Refining a Helical Minibinder Against a Bacterial Response Regulator

The target was a bacterial response regulator, or possibly one domain of it. Proteins of this class typically relay signals from sensor kinases.

Target sequence: MERQACTRDEKIKQILVVDASLHNSQFLATILALEGYEVTIASCGYTAIAKIEANPPDLVLLDAILPELDGIQVARWIRYNRPNVAVMLMTENNKTATAPYPFGIRGYISKPFNFKTLLAQIESVCQLPTEKLNVGCKQVKG

The binding site lay mainly along the target helix carrying L22, H23, Q26, F27, T30, I31, L34 and E35. It extended to the loop at P112 to N114 and to F115, K116 and L119 of the following helix.

The binder was a three-helix protein of 65 residues.

Starting sequence: SEEERREIARIAAQFEQGYAYVREVAPKRPRRRREAAIESLDELRRETRVERFKRDAAELMEILA

Predicted structure:
Amino acid sequence: MERQACTRDEKIKQILVVDASLHNSQFLATILALEGYEVTIASCGYTAIAKIEANPPDLVLLDAILPELDGIQVARWIRYNRPNVAVMLMTENNKTATAPYPFGIRGYISKPFNFKTLLAQIESVCQLPTEKLNVGCKQVKG
Amino acid sequence: SEEERREIARIAAQFEQGYAYVREVAPKRPRRRREAAIESLDELRRETRVERFKRDAAELMEILA
Repeated sequence: MERQACTRDEKIKQILVVDASLHNSQFLATILALEGYEVTIASCGYTAIAKIEANPPDLVLLDAILPELDGIQVARWIRYNRPNVAVMLMTENNKTATAPYPFGIRGYISKPFNFKTLLAQIESVCQLPTEKLNVGCKQVKG
Repeated sequence: SEEERREIARIAAQFEQGYAYVREVAPKRPRRRREAAIESLDELRRETRVERFKRDAAELMEILA
């Protein structure tokens, strides 16, 4: 049962939480660590990028609103510099989550957090085959 | 103020959800992770109270200036 489906994404073990609110990021880190994930925290986009470069995580939970360098810009950087790192965007309003997912963002997480929903969303990232995004595209470039 | 009251309620509700989640999931998780989660929530709650105190003190200092 634990070997079901997600051969690549079953390796989600390291999660970076990027949120300017220490309160939010530490709550997330607490719940994620309880579930067995290795969690690091960044409070702004520039620090997040530095940490991703030094030690690429499997998944970034990325606040859409960050000081100086916002979450969409961080997601763009990840898409072009570390495309194997999965990104989920955190937002306070589900209405903003209805937009198409730019830069290969795997989904949106609503604030305030419902931890059961959050964990289910993270599990669903594990079930998406990353390699299929590029296979069969006539314009695929690495 | 009304903003402060709403923020306090939101923070309290989030702590309640966090502790409830640990309690509901705890029998299914290793004890070391459960204990670490409780410790983290306890520390976070203490820090939140300290930060609120510092903000209230800063507001008072500004009024007295």

Its first helix lay against target H23, F27 and F115, and its second ran past target Q26, T30 and L34. Every replacement was made in the binder, on the best design so far, called the current lead. All structures and effects on binding were computational predictions, and none was measured.

Trial 1 made the replacement P30S in the loop after the binder's first helix, where the proline had no steady target contact. With serine in the sequence, predicted affinity was lower, and no reliable binding pose emerged. Proline restricts the backbone, so it may have held the loop in shape for its neighbors. The starting design remained the current lead.

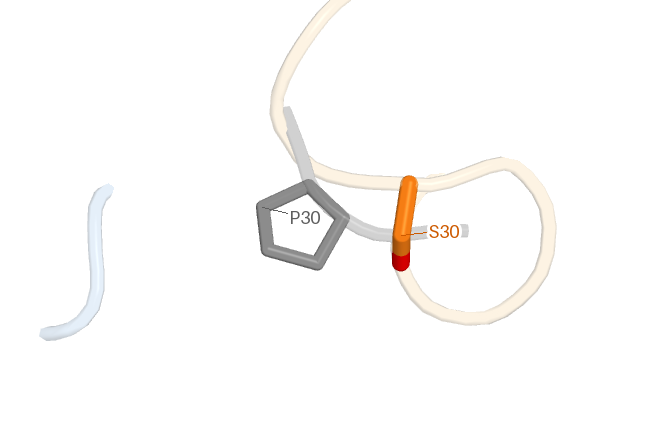
Binder P30S is shown with the old side chain gray and the new one orange; target residues, blue in these close-ups, are too distant to appear here. Dashes in these pictures mark polar contacts in a single prediction; the text counts only contacts that most of the models share.

Trial 2 combined Y21F, R33Q and R34K. Binder Y21 had packed against target I31, L34, F115, K116 and L119 and hydrogen-bonded to E35. Binder R33 had bonded to the backbone of target L34 and E35, while binder R34 only grazed L34. Modelled engagement of the target waned, and the variant was dropped. Its pose was too uncertain to interpret. Phenylalanine lacks the hydroxyl needed for the E35 bond, but any of the three replacements could have contributed.

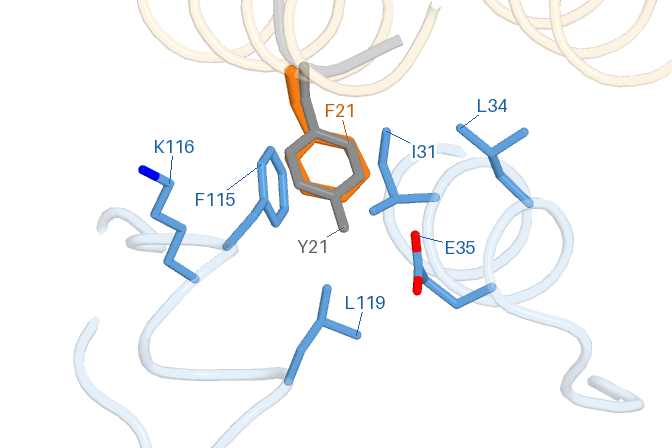
Binder Y21F is shown with target I31, L34, E35, F115, K116 and L119.

Trial 3 paired R33Q with F53H and D56A. Binder R33 had capped the end of the target helix at L34 to G36, whereas F53 and D56, in the third helix, had no steady target contacts. Once these replacements were made, the predicted interaction was greatly strengthened, and the variant became the current lead. Binder Q33 kept a hydrogen bond to the backbone of target L34 and still rested on L34 and G36. Binder H53 now reached target H23, while A56 stayed out of contact. A compact, neutral amide at one end of the site and an added contact at the other could both have helped.

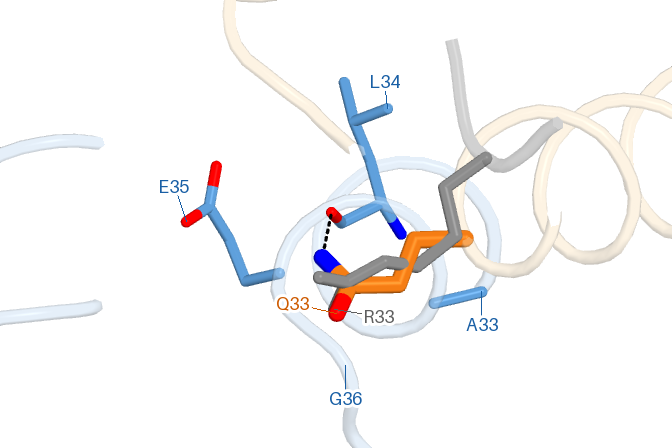
Binder R33Q is shown with target A33, L34, E35 and G36.

Trial 4 introduced R10N, Y21F and E24Y along the first helix. Binder R10 had no steady contact, Y21 lay among target I31, F115, K116 and L119 while bonding to E35, and E24 formed a salt bridge with target K116. The modelled complex appeared less stable than that of the current lead, which was retained. Binder N10 touched target P112, but F21 held on to I31 alone, and Y24 found no steady partner. Losing two polar links, along with most of the ring's packing, probably outweighed the gain.

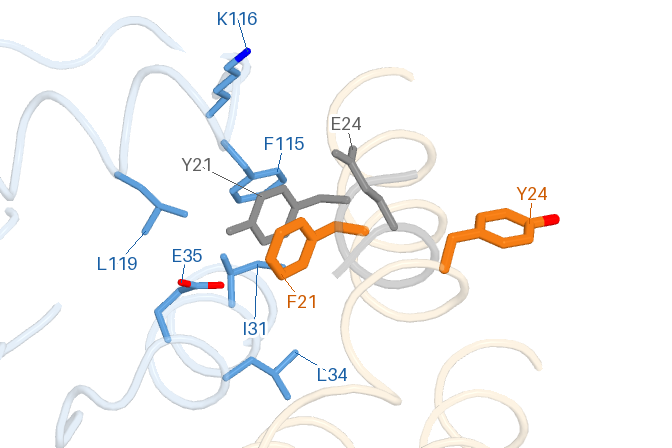
Binder Y21F and E24Y are shown with target I31, L34, E35, F115, K116 and L119.

Trial 5 tested F15Y, at a first-helix residue that packed against target H23 and F27. With tyrosine there, predicted affinity was essentially unchanged, and F15 was kept. The new ring touched the same two residues, suggesting that the hydroxyl was accommodated but added little.

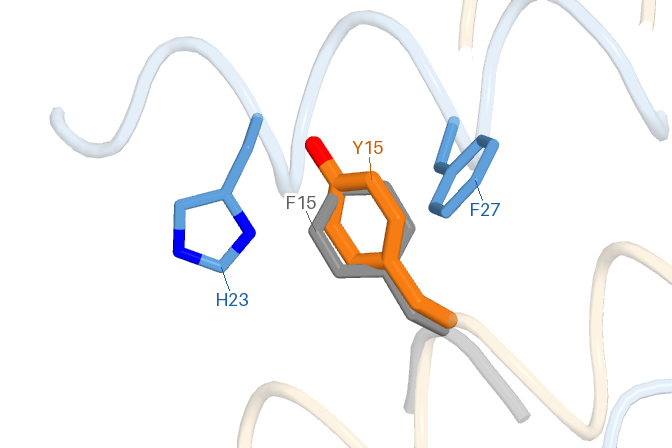
Binder F15Y is shown with target H23 and F27.

Trial 6 combined I11M and L44Y. Binder I11 had touched target H23, and L44, in the second helix, had nestled against target L22, H23 and Q26. Predicted engagement fell sharply, and both replacements were discarded. The variant could not be placed on the target with confidence. A long, rigid tyrosine may have overfilled the leucine's space, although the methionine could not be ruled out as a cause.

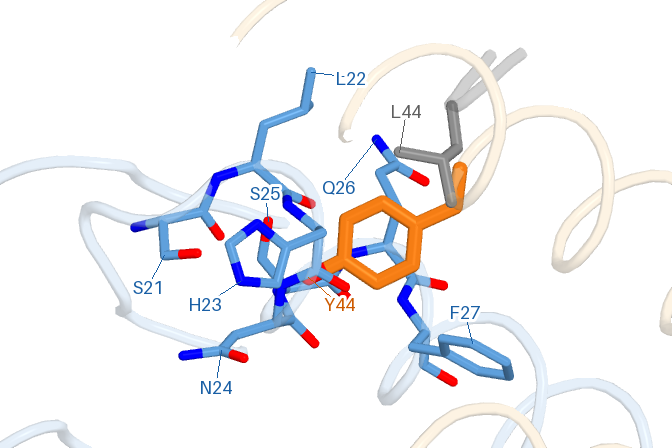
Binder L44Y, with the variant laid onto the earlier design's pose, is shown beside target S21 through F27.

Trial 7 made I11A and E47R. Binder I11 had leaned on target H23, and E47, late in the second helix, on target L22. With both made, the modelled interaction was strengthened, and this design became the current lead. Binder A11 had no steady target contact, and R47 continued to pack against L22. Elsewhere, binder V22 gained contacts with target I31 and L34, and binder R29 bonded to the L34 backbone. Trimming position 11 may have let the helix settle differently, or arginine's longer chain may have suited L22. The trial did not separate these possibilities.

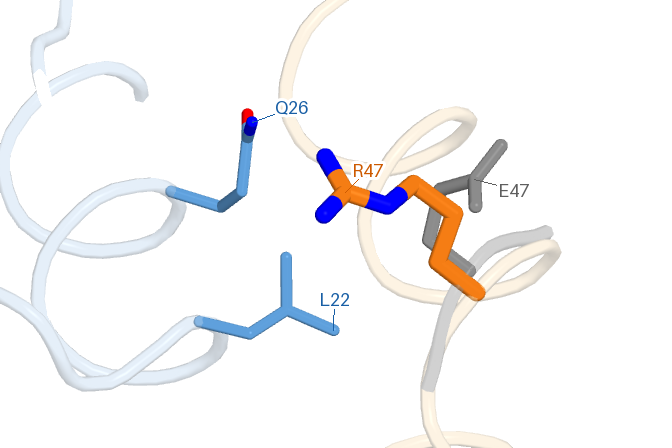
Binder E47R is shown with target L22 and Q26.

Trial 8 restored the original arginine through Q33R. The glutamine had packed against target L34 and G36 and bonded to the L34 backbone. Carrying this replacement, the predicted complex appeared far less stable than the current lead's, so Q33 stayed. Arginine kept the packing without the hydrogen bond, and binder R29 and Q14 also lost their bonds to the target backbone. This single replacement supported a role for glutamine in the gain of trial 3. Arginine had formed backbone bonds in the starting design, however, so the drawback may have been its bulk or charge near binder R29.

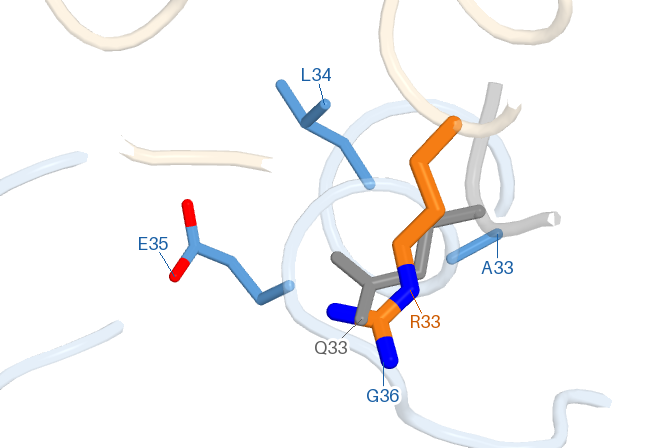
Binder Q33R is shown with target A33, L34, E35 and G36.

Trial 9 brought together Q17H, L41Y and R47M. Binder Q17 had packed on target F115 and bonded to its backbone, L41 had touched target F27 and T30, and R47 had touched target L22. With all three in the sequence, predicted affinity was much lower, and none was kept. Binder H17 bonded to the backbone of target F113 instead, Y41 retained both neighbors and added a backbone hydrogen bond with T30, and M47 also reached target Q26. Binder R29 lost its bond to target L34, but the contacts did not readily explain so large a decline.

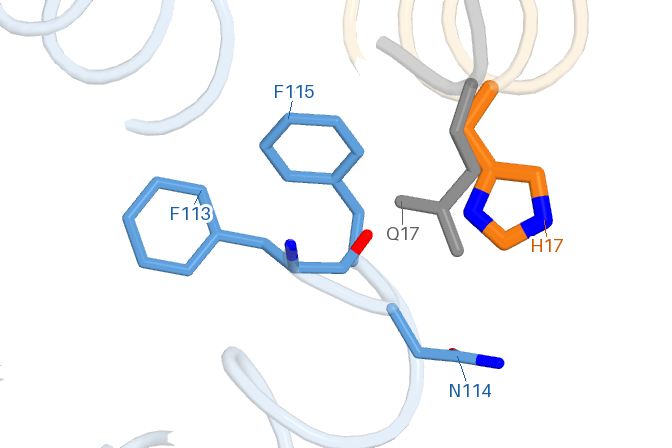
Binder Q17H is shown with target F113, N114 and F115.

Trial 10 made A11Q and Q14I. Binder A11 had no steady contact, while Q14 lay against target P112 and F113 and bonded to the F113 backbone. Modelled engagement persisted about unchanged, as did the choice of current lead. Binder Q11 reached target H23, and I14 packed among target F27, F113 and F115. Hydrophobic contact with these rings may have offset the lost hydrogen bond.

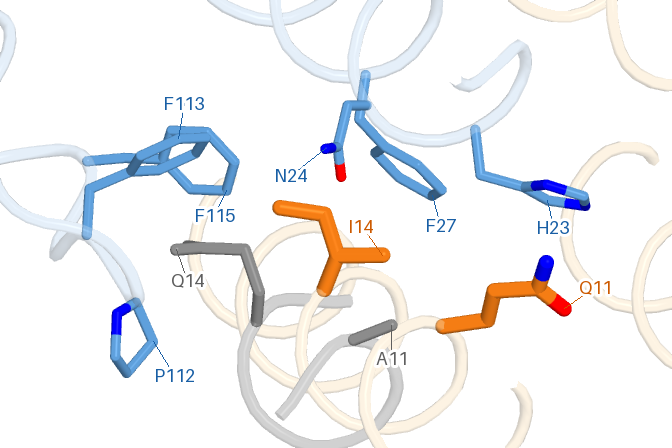
Binder Q14I and A11Q are shown with target H23, N24, F27, P112, F113 and F115.

Trial 11 paired F15L with E43R. Binder F15 had packed against target F27, and E43, in the second helix, against target Q26. After these replacements, the predicted interaction was preserved at about the level of the current lead, which stayed in place. Both new side chains only brushed their partners, while binder R10 gained a contact with target E92. Neither original contact seemed critical, although compensation elsewhere was possible.

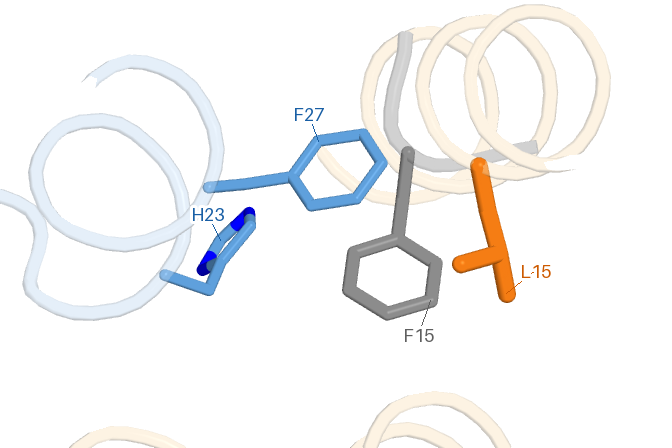
Binder F15L is shown with target H23 and F27.

Trial 12 tested L41F, at the second-helix leucine facing target F27 and T30. The modelled complex appeared far less stable than the current lead's, and the leucine was retained. Phenylalanine touched the same residues, but binder A37 lost target T30, S40 lost target A29, and binder V22 lost target I31. The larger ring probably disturbed the seating of the helices. Similar crowding might have affected the tyrosine in trial 9.

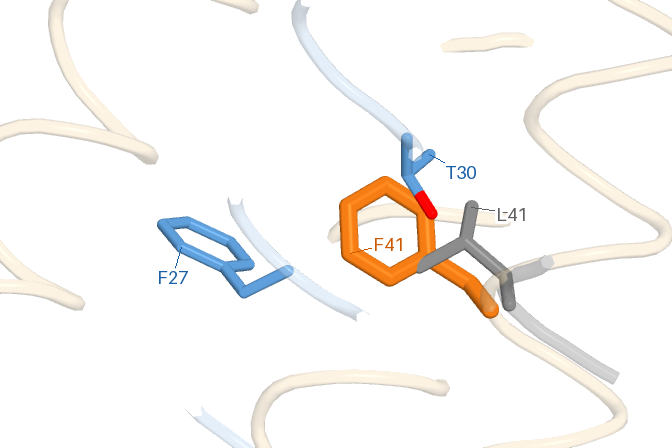
Binder L41F is shown with target F27 and T30.

Trial 13 made F15L alone, again replacing the ring that rested on target F27. With leucine in the sequence, predicted affinity was about the same, and the replacement was not adopted. Leucine also packed against F27. Together with trial 5, this suggested that position 15 could offer either an aromatic or an aliphatic surface.

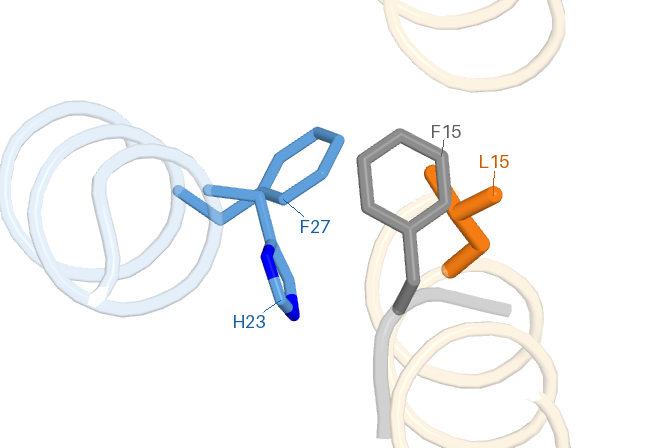
Binder F15L, made on its own, is shown with target H23 and F27.

Trial 14 combined R34K and L60F. Binder R34 had made only glancing contact with target L34, and L60, in the third helix, had packed against target F27. Predicted engagement waned steeply, and the variant was set aside. It had no dependable pose. An extra ring may have crowded F27 or the binder's own core, but R34K had also been present when the pose became uncertain in trial 2.

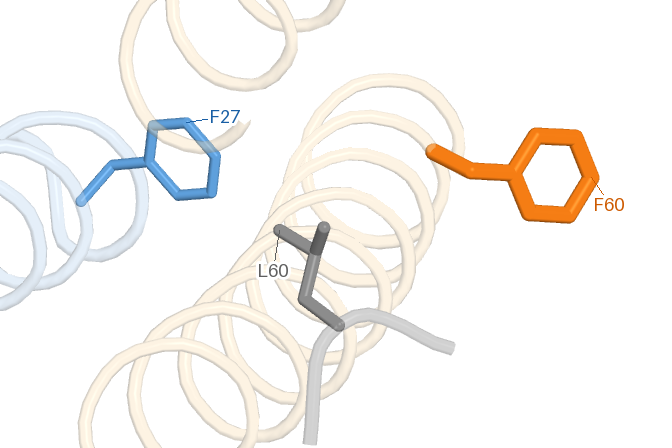
Binder L60F, with the variant laid onto the earlier design's pose, is shown beside target F27.

Trial 15 introduced G18L in the first helix, where glycine had scarcely reached target F27, I31 and F115. Once it was made, the modelled interaction was strengthened, and the variant became the current lead. Leucine packed against both F27 and F115. Binder Y21 gave up target F115 and K116 and gained packing with L34 and E35. The new side chain probably filled a hydrophobic gap, and leucine also favors a helix more than glycine does.

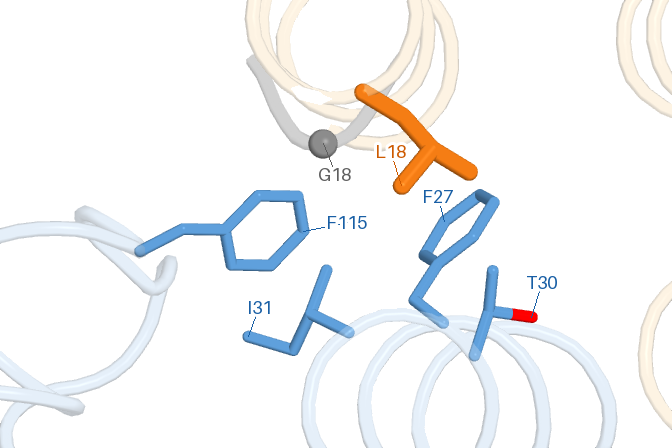
Binder G18L is shown with target F27, T30, I31 and F115.

Trial 16 made Q14I, R29N and T48F. Binder Q14 had packed among target F27, F113 and F115 and bonded to the F113 backbone. Binder R29 had bonded to the backbone of target L34 and formed a salt bridge with E35, and T48 had hydrogen-bonded to target H23. The predicted complex appeared much less stable than the current lead's, and the variant was dropped. Binder I14 lost F113, N29 kept only the backbone bond, and F48 packed on H23 and F27. Binder H53 also lost its hydrogen bond to H23. Since Q14I had been tolerated in trial 10, the lost polar contacts at E35 and H23 were plausible causes, though that trial had used a different background.

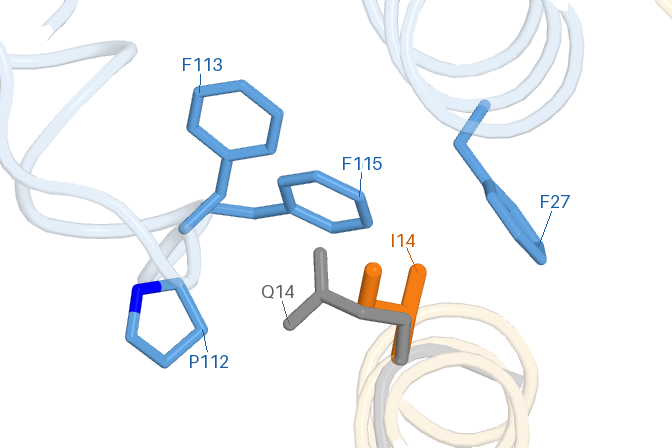
Binder Q14I is shown with target F27, P112, F113 and F115.

Trial 17 combined A11I, L18S and Q33R. Binder A11 had grazed target F27, L18 had packed against F27 and F115, and Q33 had rested on target L34 and G36. With these in the sequence, predicted affinity was lower, and the current lead was kept. Binder I11 regained target H23, the small, polar S18 touched only F27, and R33 bonded to the L34 backbone while binder R29 lost that bond. The decline agreed with the earlier results at these positions, but could not be assigned to any one of them.

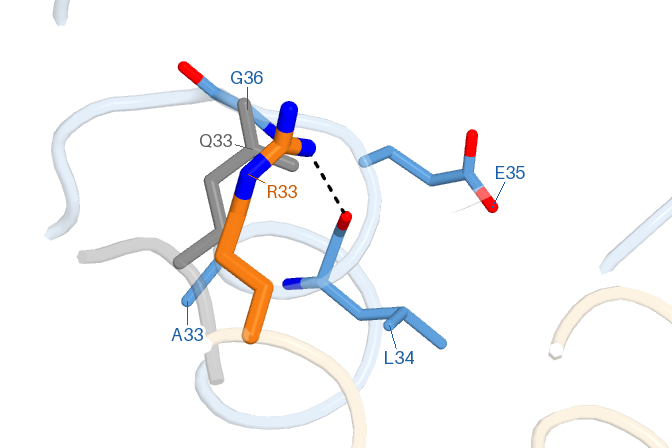
Binder Q33R is shown with target A33, L34, E35 and G36.

The best design overall came from trial 15. It carried I11A, G18L, R33Q, E47R, F53H and D56A, had a confidently modelled interface, and was predicted to bind far better than the start.

Final sequence: SEEERREIARAAAQFEQLYAYVREVAPKRPRRQREAAIESLDELRRRTRVERHKRAAAELMEILA

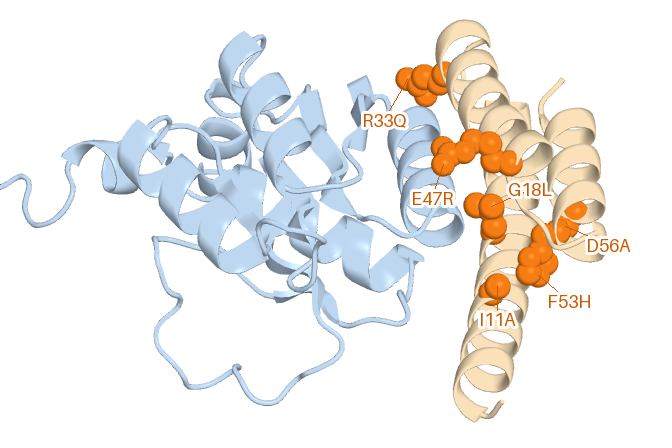
The final complex is shown with the target pale blue, the binder pale orange, and side chains that differ from the start as orange spheres.

The predictions favored a hydrophobic center with polar anchors around it. Target F27 and F115 were well served by leucine at binder position 18, beside phenylalanine, tyrosine or leucine at 15. Binder Q14 and Q17 supplied amides to the target backbone at F113 and F115. At target L34 and E35, the favored binder set was a hydrogen-bonding tyrosine at 21, a salt-bridging arginine at 29 and a neutral glutamine at 33. Near target L22 and H23, the best design used binder L44 and R47 for packing and T48 and H53 for hydrogen bonds, with a small alanine at 11, though none of these was tested alone.

The clearest replacements to avoid, according to the predictions, were arginine at binder position 33, phenylalanine at 41 and serine in place of the loop proline at 30. Aromatic rings at 44, 48 and 60, and the loss of the hydroxyl at 21, were also disfavored, but only in combination with other changes. Added bulk was favored where glycine had left room, while leucines already seated against the target were best left in place.